# Mutating a minibinder against N-formylglutamate amidohydrolase

The target is N-formylglutamate amidohydrolase from a Chloroflexota bacterium, possibly a single domain of it.

Target sequence: MRVTGNAESSLVFTAPHSVRALRATEEWRADYGTGGLAECLAEAMGGLAVTAWGRQTGNANRDLEAGPFKVELERRLRPGTLVVDLHGMRDEWGPDLIIGLGPSSDDRSRKLAAALRACGLAVALGPPFDACHPGTITAFVQRSGGCALQIEVASRRRRPRTVPEPAAELGAALLKALR

Starting binder: MSLEEIVKELDKIFGKLKDKSDEEIIEYIEKNYDDEFVDYAEVYIELGFKELAGEFSLEEVVEEFKEYKEFLRNN

Computed backbone of the complex, before any changes:
């Protein structure tokens, strides 16, 4: 797990699947690019990034018990904290972004969702990927007194090494919506 | 392989395979390189957004790889 940026910020970007993980019976592929995206957004916004780093065990976006990722995140929650949880999805889902509002959304997360839908990318609300499962980062933050939403990013938008223009458009759209 | 040589090899691989998905590129790397190189390839992918923002030189990529290597050794 890696923590970068402003430790005092009330704006936190998370990427719990930024590197590959071991589950009990198999390896799982990473949500490629989500960790770097979280860190770039944190840098640009004066926020904090909490990303998977090194090999992971378990799944911080499914496991009900708070593992090290959720424990670290909970230590940093304060009144007014917004957590933006970044994940990757396959292009076959259709949209550029699918937003999960979680079980207990508030005005701040809904305003951000509306701003994202106005940014010129193809954006949908969940389901699928509504972040309502209690093991999600979004649900965990919401029941811990914070504000959160989940963003699933299509693979076509997360390839800055090989296809930079769609990735740059994603970065610009996210920054515009957050500012 | 030095960290600089790893970065140059990754530049070559991603340049050659630019028409493939990142998943397909990592599958290629898994077949042809050891697990340590695969770990560097995943960090290399993550650094792509920082490089796109115009923030990274070769020296900065090498420093990120040094930090990752230190992290793995201590964790």
């Amino acid at each position: 797990m890696r923590v970068t940026g402003n430790a005092e910020s009330s704006l936190v970007f998370t990427a719990p699947h930024s590197v590959r993980a071991l589950r009990a019976t198999e390896e799982w592929r990473a949500d490629y690019g989500t960790g770097g995206l979280a860190e770039c957004l944190a840098e640009a916004m004066g926020g904090l990034a909490v990303t998977a780093w090194g090999r992971q065990t378990g799944n911080a976006n499914r496991d009900l018990e708070a593992g090290p990722f959720k424990v670290e995140l909970e230590r940093r929650l304060r009144p007014g904290t917004l957590v933006v949880d970044l994940h990757g999805m396959r292009d076959e889902w259709g949209p550029d972004l699918i937003i999960g509002l979680g079980p207990s959304s508030d005005d701040r997360s809904r305003k951000l969702a509306a701003a994202l839908r106005a940014c010129g990318l193809a954006v949908a609300l969940g389901p699928p990927f509504d972040a309502c499962h209690p093991g999600t980062i979004t649900a965990f933050v919401q029941r811990s007194g914070g504000c959160a939403l989940q963003i699933e990013v299509a693979s076509r938008r997360r390839r800055p090494r090989t296809v930079p223009e769609p990735a740059a458009e994603l970065g610009a759209a996210l920054l515009k919506a957050l500012r | 392989m030095s960290l600089e040589e790893i970065v140059k090899e990754l530049d070559k691989i991603f340049g050659k395979l630019k028409d493939k998905s990142d998943e397909e590129i990592i599958e290629y790397i898994e077949k042809n390189y050891d697990d340590e190189f695969v770990d560097y390839a995943e960090v290399y992918i993550e650094l792509g957004f920082k490089e796109l923002a115009g923030e990274f030189s070769l020296e900065e990529v090498v420093e990120e790889f040094k930090e990752y290597k230190e992290f793995l050794r201590n964790n």

All structures here are modeled, and every effect on binding is a prediction rather than a measurement.

## 1. Phe71 to Tyr

Does Phe71 to Tyr, in the binder's fourth helix, improve, impair or maintain predicted binding? It likely improves it. The ring still rests against target Trp53 and Gly54, and the residue now hydrogen bonds to the backbone of target Met1 and Trp53. The added hydroxyl probably anchors an existing contact. This variant becomes the baseline.

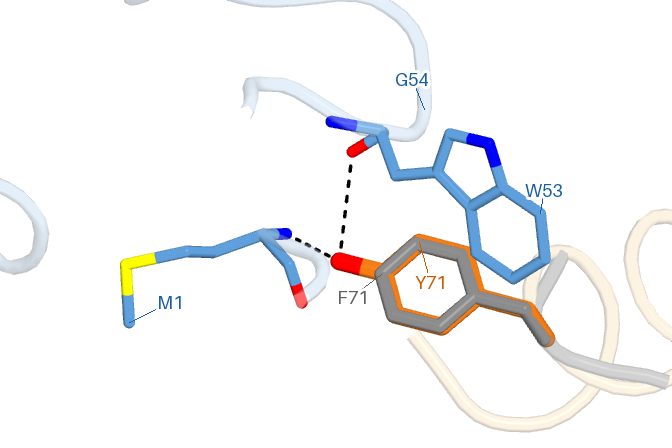
Phe71 to Tyr beside Met1, Trp53 and Gly54, with the old side chain gray, the new one orange and target residues blue. Each close-up shows one of several predicted models, with close polar atoms joined by dashes; some don't hold up in repeat predictions, and the text doesn't count them.

## 2. Glu46 to Met, Gly48 to Ala, Ala53 to Leu

Do these three mutations in helix 3 help or harm? They harm predicted binding. Ala48 makes fuller contact with target Pro160 and Arg161, as does Leu53 with target Cys40. Met46, however, trades hydrogen bonds to the backbone of target Gly33, Gly35 and Gly36 for packing. That may be the cost, though no mutation is isolated. The baseline stays.

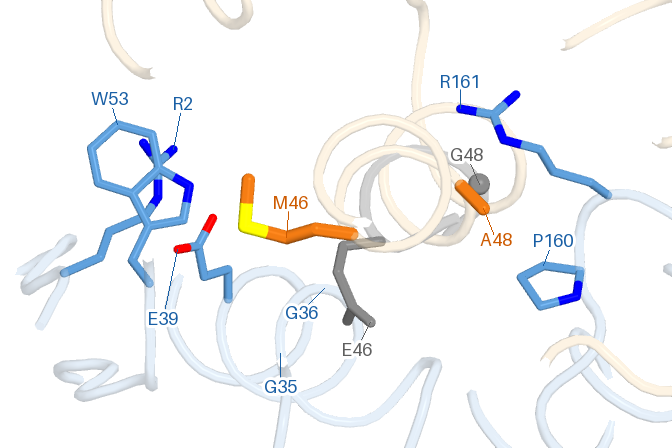
Glu46 to Met and Gly48 to Ala near target Gly35, Trp53, Pro160 and Arg161.

## 3. Phe49 to Leu

Could Phe49 to Leu weaken the modeled interaction? Yes, it likely weakens it greatly. From helix 3, phenylalanine spans target Gly33, Gly36, Leu37, Arg158, Pro160 and Ala167. Leucine reaches only Leu37, Pro160 and Ala167, which suggests that this pocket needs a broad ring to fill it. Phe49 stays.

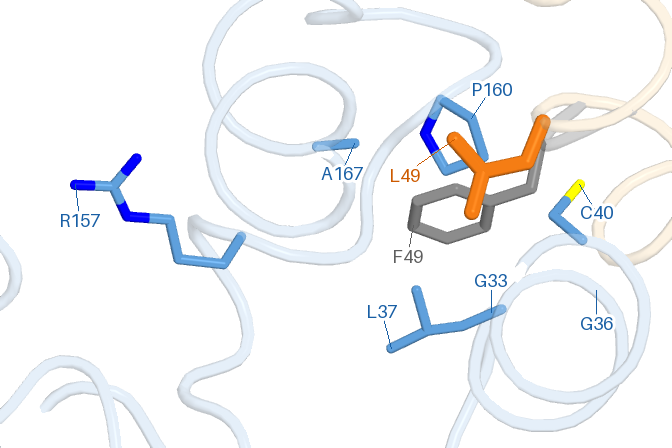
Phe49 to Leu among target Gly33, Gly36, Leu37, Pro160 and Ala167.

## 4. Glu46 to Ser

What happens when the binder carries Glu46 to Ser? Predicted binding improves. Of glutamate's hydrogen bonds to the target's glycine-rich stretch, serine keeps only the one to the Gly36 backbone. Burying a charge in this close space may cost more than the extra bonds repay, although contacts also shift elsewhere. Ser46 joins the baseline.

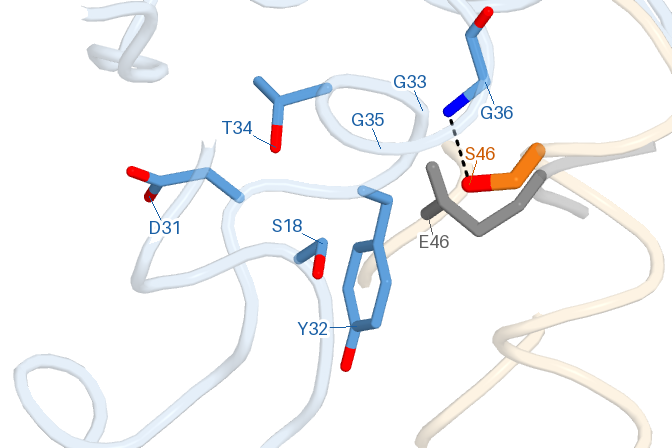
Glu46 to Ser against the target stretch from Gly33 to Gly36.

## 5. Glu42 to Phe

Would the Glu42 to Phe variant bind more weakly than the baseline, or more strongly? Much more weakly, the prediction says. This helix 3 glutamate lies against target Val19, Arg20 and Tyr32 and hydrogen bonds to the Arg20 backbone. The ring still packs here but cannot make that bond, a plausible reason for the drop. Glu42 stays.

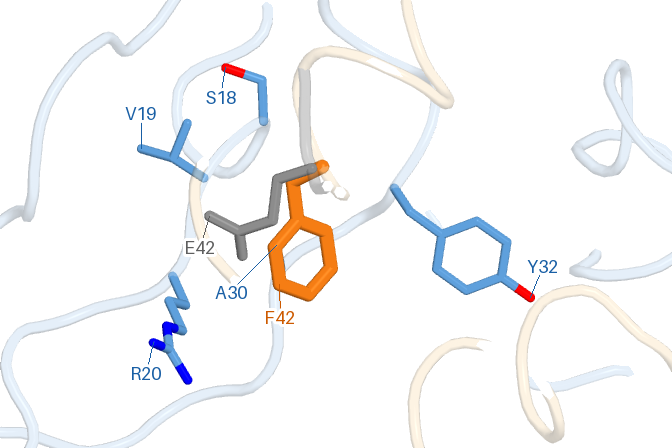
Glu42 to Phe beside target Val19, Arg20, Ala30 and Tyr32.

## 6. Lys50 to Leu

Is Lys50 to Leu, in helix 3, expected to improve, impair or maintain binding? It likely maintains it. Both side chains touch target Glu39 and Cys40. Leucine gives up a salt bridge to Glu39 but also removes a positive charge near target Arg2, and the two effects may cancel. The baseline keeps Lys50.

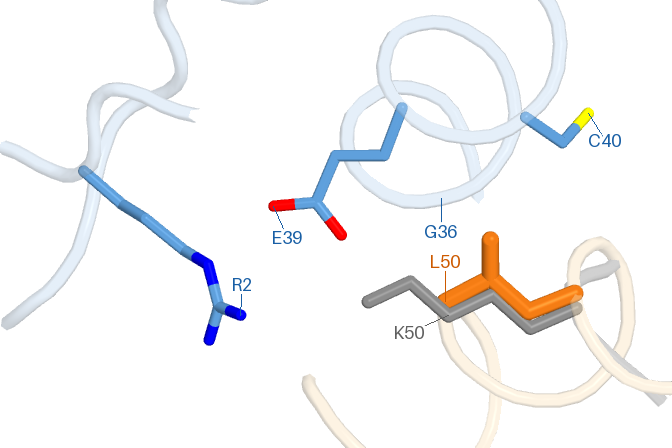
Lys50 to Leu near target Arg2, Glu39 and Cys40.

## 7. Tyr44 to Gln, Lys50 to Arg

Do Tyr44 to Gln and Lys50 to Arg together help or harm? They harm predicted binding badly. Arg50 retains lysine's salt bridge and its unfavorable neighbor, target Arg2. In helix 3, Gln44 still touches target Arg161, but its backbone no longer hydrogen bonds to it. Binder Ser46 also loses its bond to target Gly36. Either mutation could be responsible, and neither is kept.

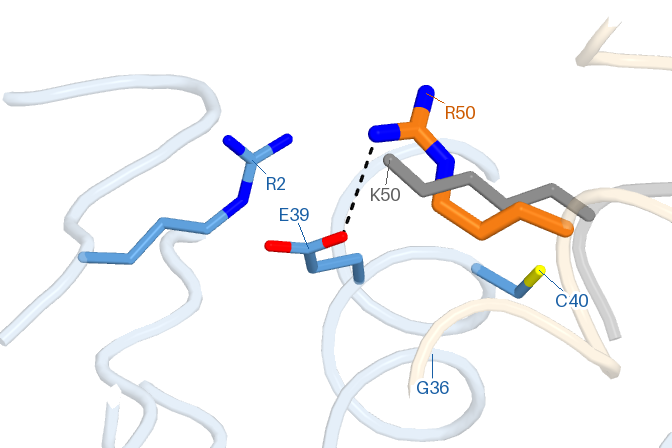
Lys50 to Arg near target Arg2, Gly36, Glu39 and Cys40.

## 8. Gly15 to Asp

Could Gly15 to Asp weaken the interaction? Yes, it is predicted to. Neither residue makes lasting contact with the target from this spot in helix 1, so the contacts offer no explanation. The baseline is unchanged.

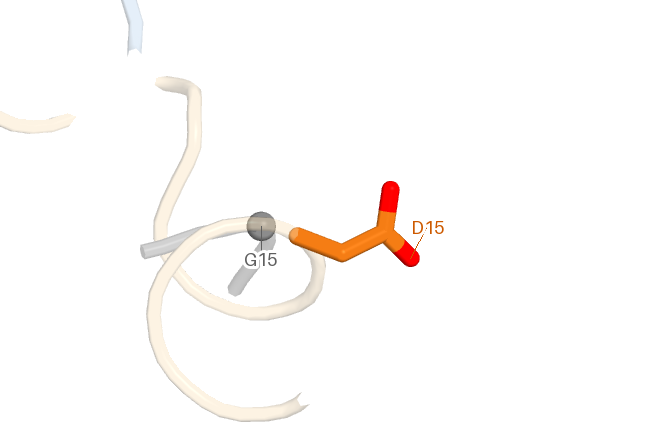
Gly15 to Asp, with no target residue near enough to be drawn.

## 9. Asp35 to Glu, Val43 to Leu

What happens with Asp35 to Glu and Val43 to Leu, both in helix 3? Binding is expected to improve. The longer Glu35 loses a salt bridge to target Arg20 but keeps its backbone hydrogen bond there, and it now packs against target Arg55 as well as pairing with its charge. Leu43 grazes target Trp53, where valine had no regular contact. Extra reach may help at either site, and both mutations enter the baseline.

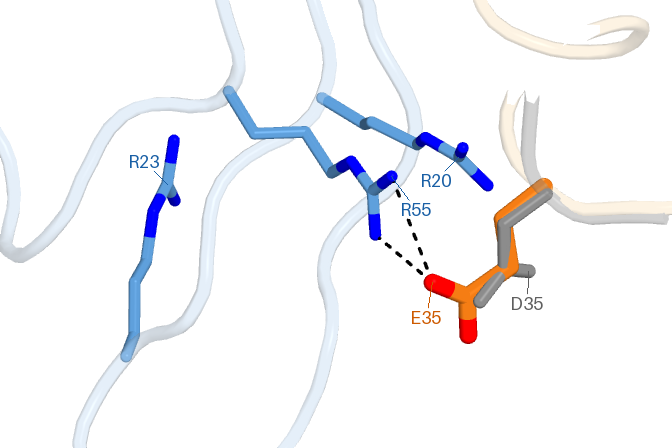
Asp35 to Glu near target Arg20, Arg23 and Arg55.

## 10. Ser46 to Asn

Would the Ser46 to Asn variant bind more weakly or more strongly? Probably neither, as the predictions are roughly equal. Asparagine extends the hydrogen bonding from target Gly36 to the backbone of Ser18, Gly33 and Gly35, while binder Lys20 and Asp22 lose bonds to target Thr162. A compact, neutral, polar residue seems to be enough here. Ser46 stays.

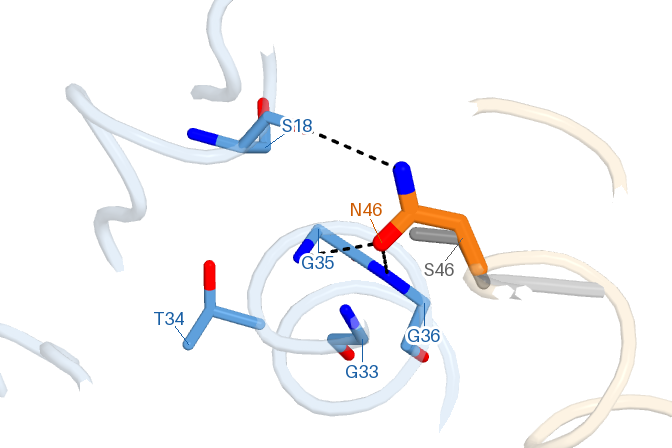
Ser46 to Asn beside target Ser18, Gly33, Gly35 and Gly36.

## 11. Ile26 to Val, Phe49 to Val, Glu64 to Ile

Do these three mutations improve, impair or maintain predicted binding? They likely impair it severely. Val26 in helix 2 still meets target Tyr32, but Ile64 in helix 4 forfeits a salt bridge to target Arg2. Val49 touches only target Pro160, leaving most of the pocket. Given the leucine result, position 49 is the leading suspect, though the others may contribute. None is kept.

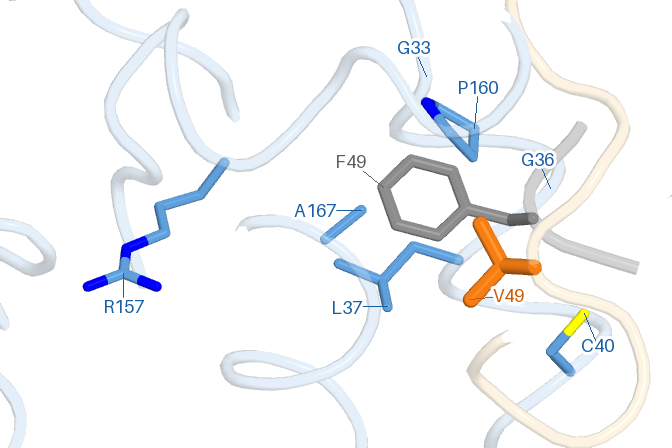
Phe49 to Val among target Gly33, Gly36, Leu37, Pro160 and Ala167.

## 12. Leu47 to Ser

Does Leu47 to Ser help or harm? It harms predicted binding greatly, and the variant's placement on the target is uncertain. Leucine only brushes target Arg161, so direct contact explains little. It may instead support helix 3 within the binder's fold, a job that serine would do poorly. Leu47 stays.

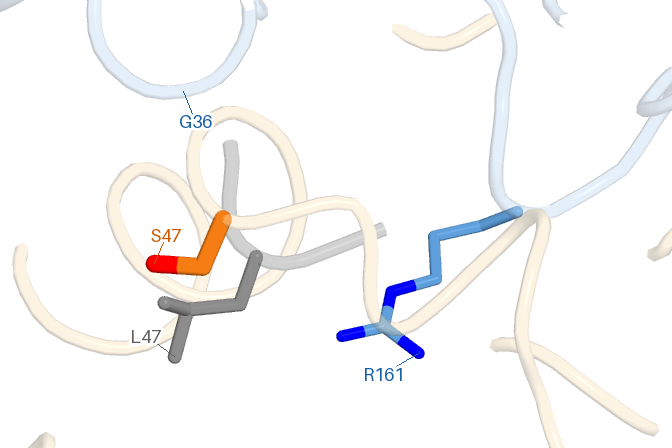
Leu47 to Ser near target Gly36 and Arg161, with the variant superimposed on the baseline's pose.

## 13. Gly15 to Asp, Asp22 to Asn, Lys50 to Leu

Could these three mutations together weaken the interaction? That is unlikely, as they are predicted to strengthen it. Asp15 again stays clear of the target, and Leu50 again lies on target Glu39 and Cys40. In helix 2, Asp22 was hydrogen bonded to target Arg161 and Thr162, whereas Asn22 bonds to the Arg158 backbone and packs against Tyr32.

Since the other two mutations brought no gain singly on an earlier baseline, Asn22 is a plausible source of the improvement, but it is never tested alone. All three are carried forward.

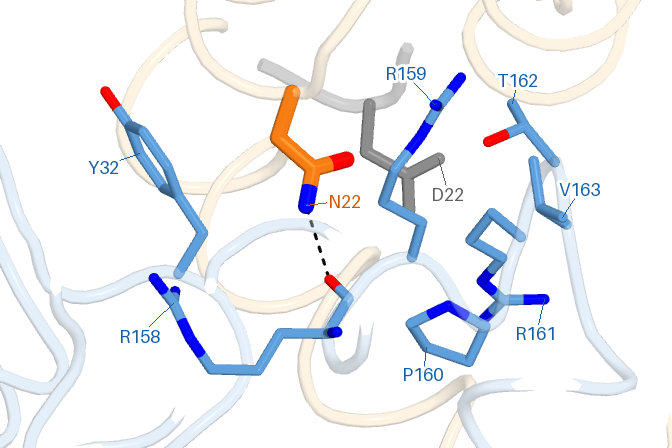
Asp22 to Asn beside target Tyr32 and the loop from Arg158 to Val163.

## 14. Glu23 to Leu, Tyr44 to Phe

What happens when the binder carries Glu23 to Leu and Tyr44 to Phe? Predicted binding deteriorates sharply. In helix 2, Leu23 touches target Arg29 but gives up glutamate's contact with Tyr32 and hydrogen bond to Ser155. Phe44 stays against target Arg161 without the backbone hydrogen bond. Either loss could matter, and the baseline stands.

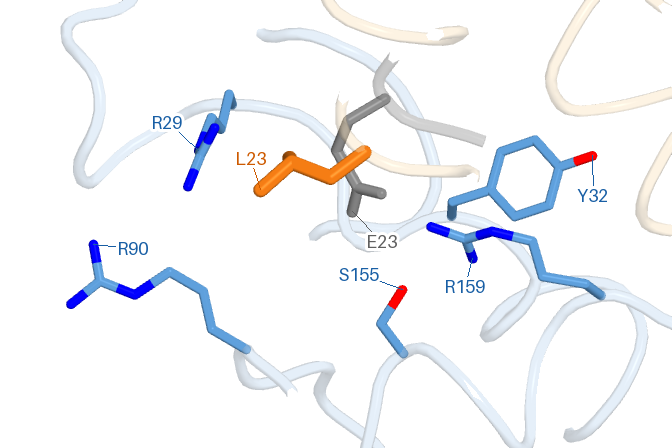
Glu23 to Leu near target Arg29, Tyr32 and Ser155.

## 15. Tyr44 to Phe, Leu50 to Phe

Would a variant with Tyr44 to Phe and Leu50 to Phe bind more weakly or more strongly? It is expected to bind far more weakly. Phe50 meets the same target residues as leucine, Glu39 and Cys40, while Phe44 again lacks the backbone bond to target Arg161. That bond disappears whenever Tyr44 is replaced, hinting that tyrosine helps position the helix, although it always changes alongside another residue. Neither mutation is kept.

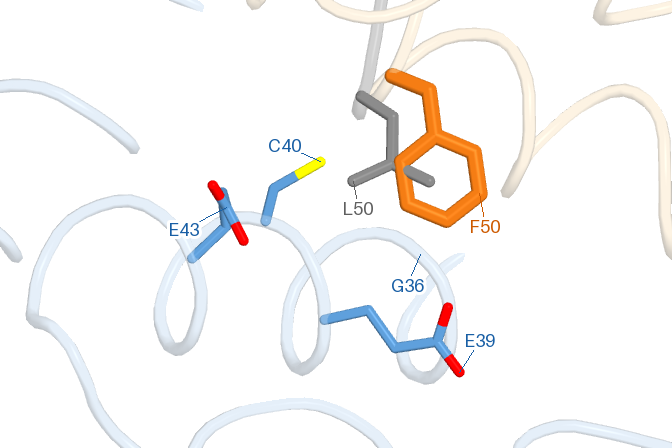
Leu50 to Phe near target Gly36, Glu39, Cys40 and Glu43.

## 16. Glu67 to Gln

Does Glu67 to Gln, in helix 4, improve, impair or maintain predicted binding? It likely maintains it. The salt bridge to target Arg2 becomes a hydrogen bond, and contact with target Trp53 persists, so the charge appears dispensable. The baseline keeps Glu67.

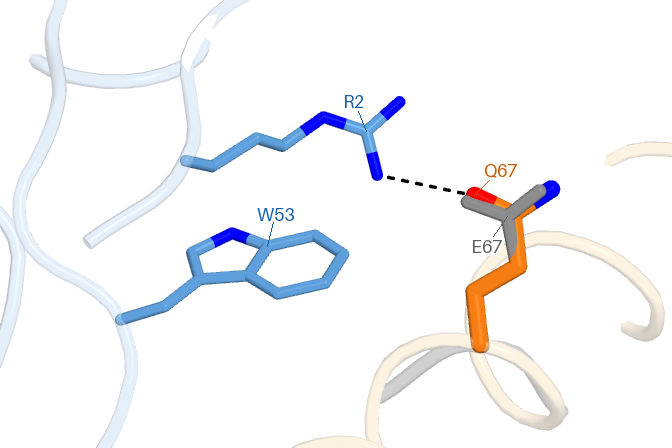
Glu67 to Gln beside target Arg2 and Trp53.

## What the predictions favor

The best design is variant 13, which has a confidently modeled interface and is predicted to bind far better than the start. It carries Asp15, Asn22, Glu35, Leu43, Ser46, Leu50 and Tyr71.

Final binder: MSLEEIVKELDKIFDKLKDKSNEEIIEYIEKNYDEEFVDYAELYISLGFLELAGEFSLEEVVEEFKEYKEYLRNN

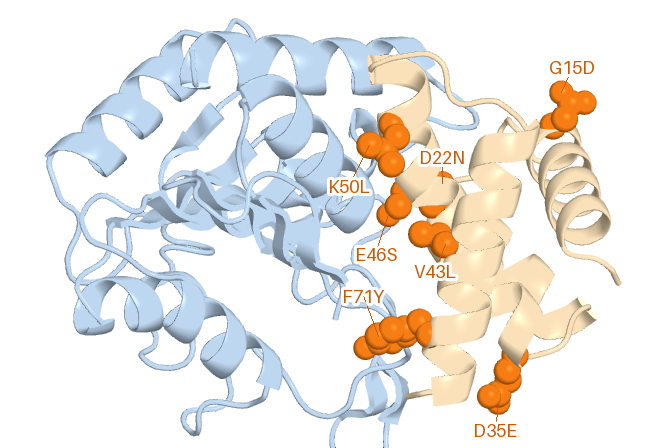
The final complex, with the target pale blue, the binder pale orange and side chains that differ from the start as orange spheres.

Helix 3 carries much of the interface. The predictions favor a large aromatic ring at binder position 49, in the pocket around target Leu37, Pro160 and Ala167. They favor small, neutral serine or asparagine at 46, against the target's glycines, and glutamate at 42, where it can bond to the target's Arg20 backbone. Binder Glu35 and Asp39 supply acidic partners for target Arg55 and Arg20.

On the flanks, binder Tyr71 combines packing and hydrogen bonding at target Trp53, while Asn22, Glu23 and Ile26 gather around target Tyr32. Position 50 accepts lysine or leucine, and position 67 accepts glutamate or glutamine.

The predictions argue against shrinking Phe49, putting phenylalanine at 42 or replacing Leu47 with serine. Changing Tyr44 also looks risky, although that evidence comes only from combined mutations.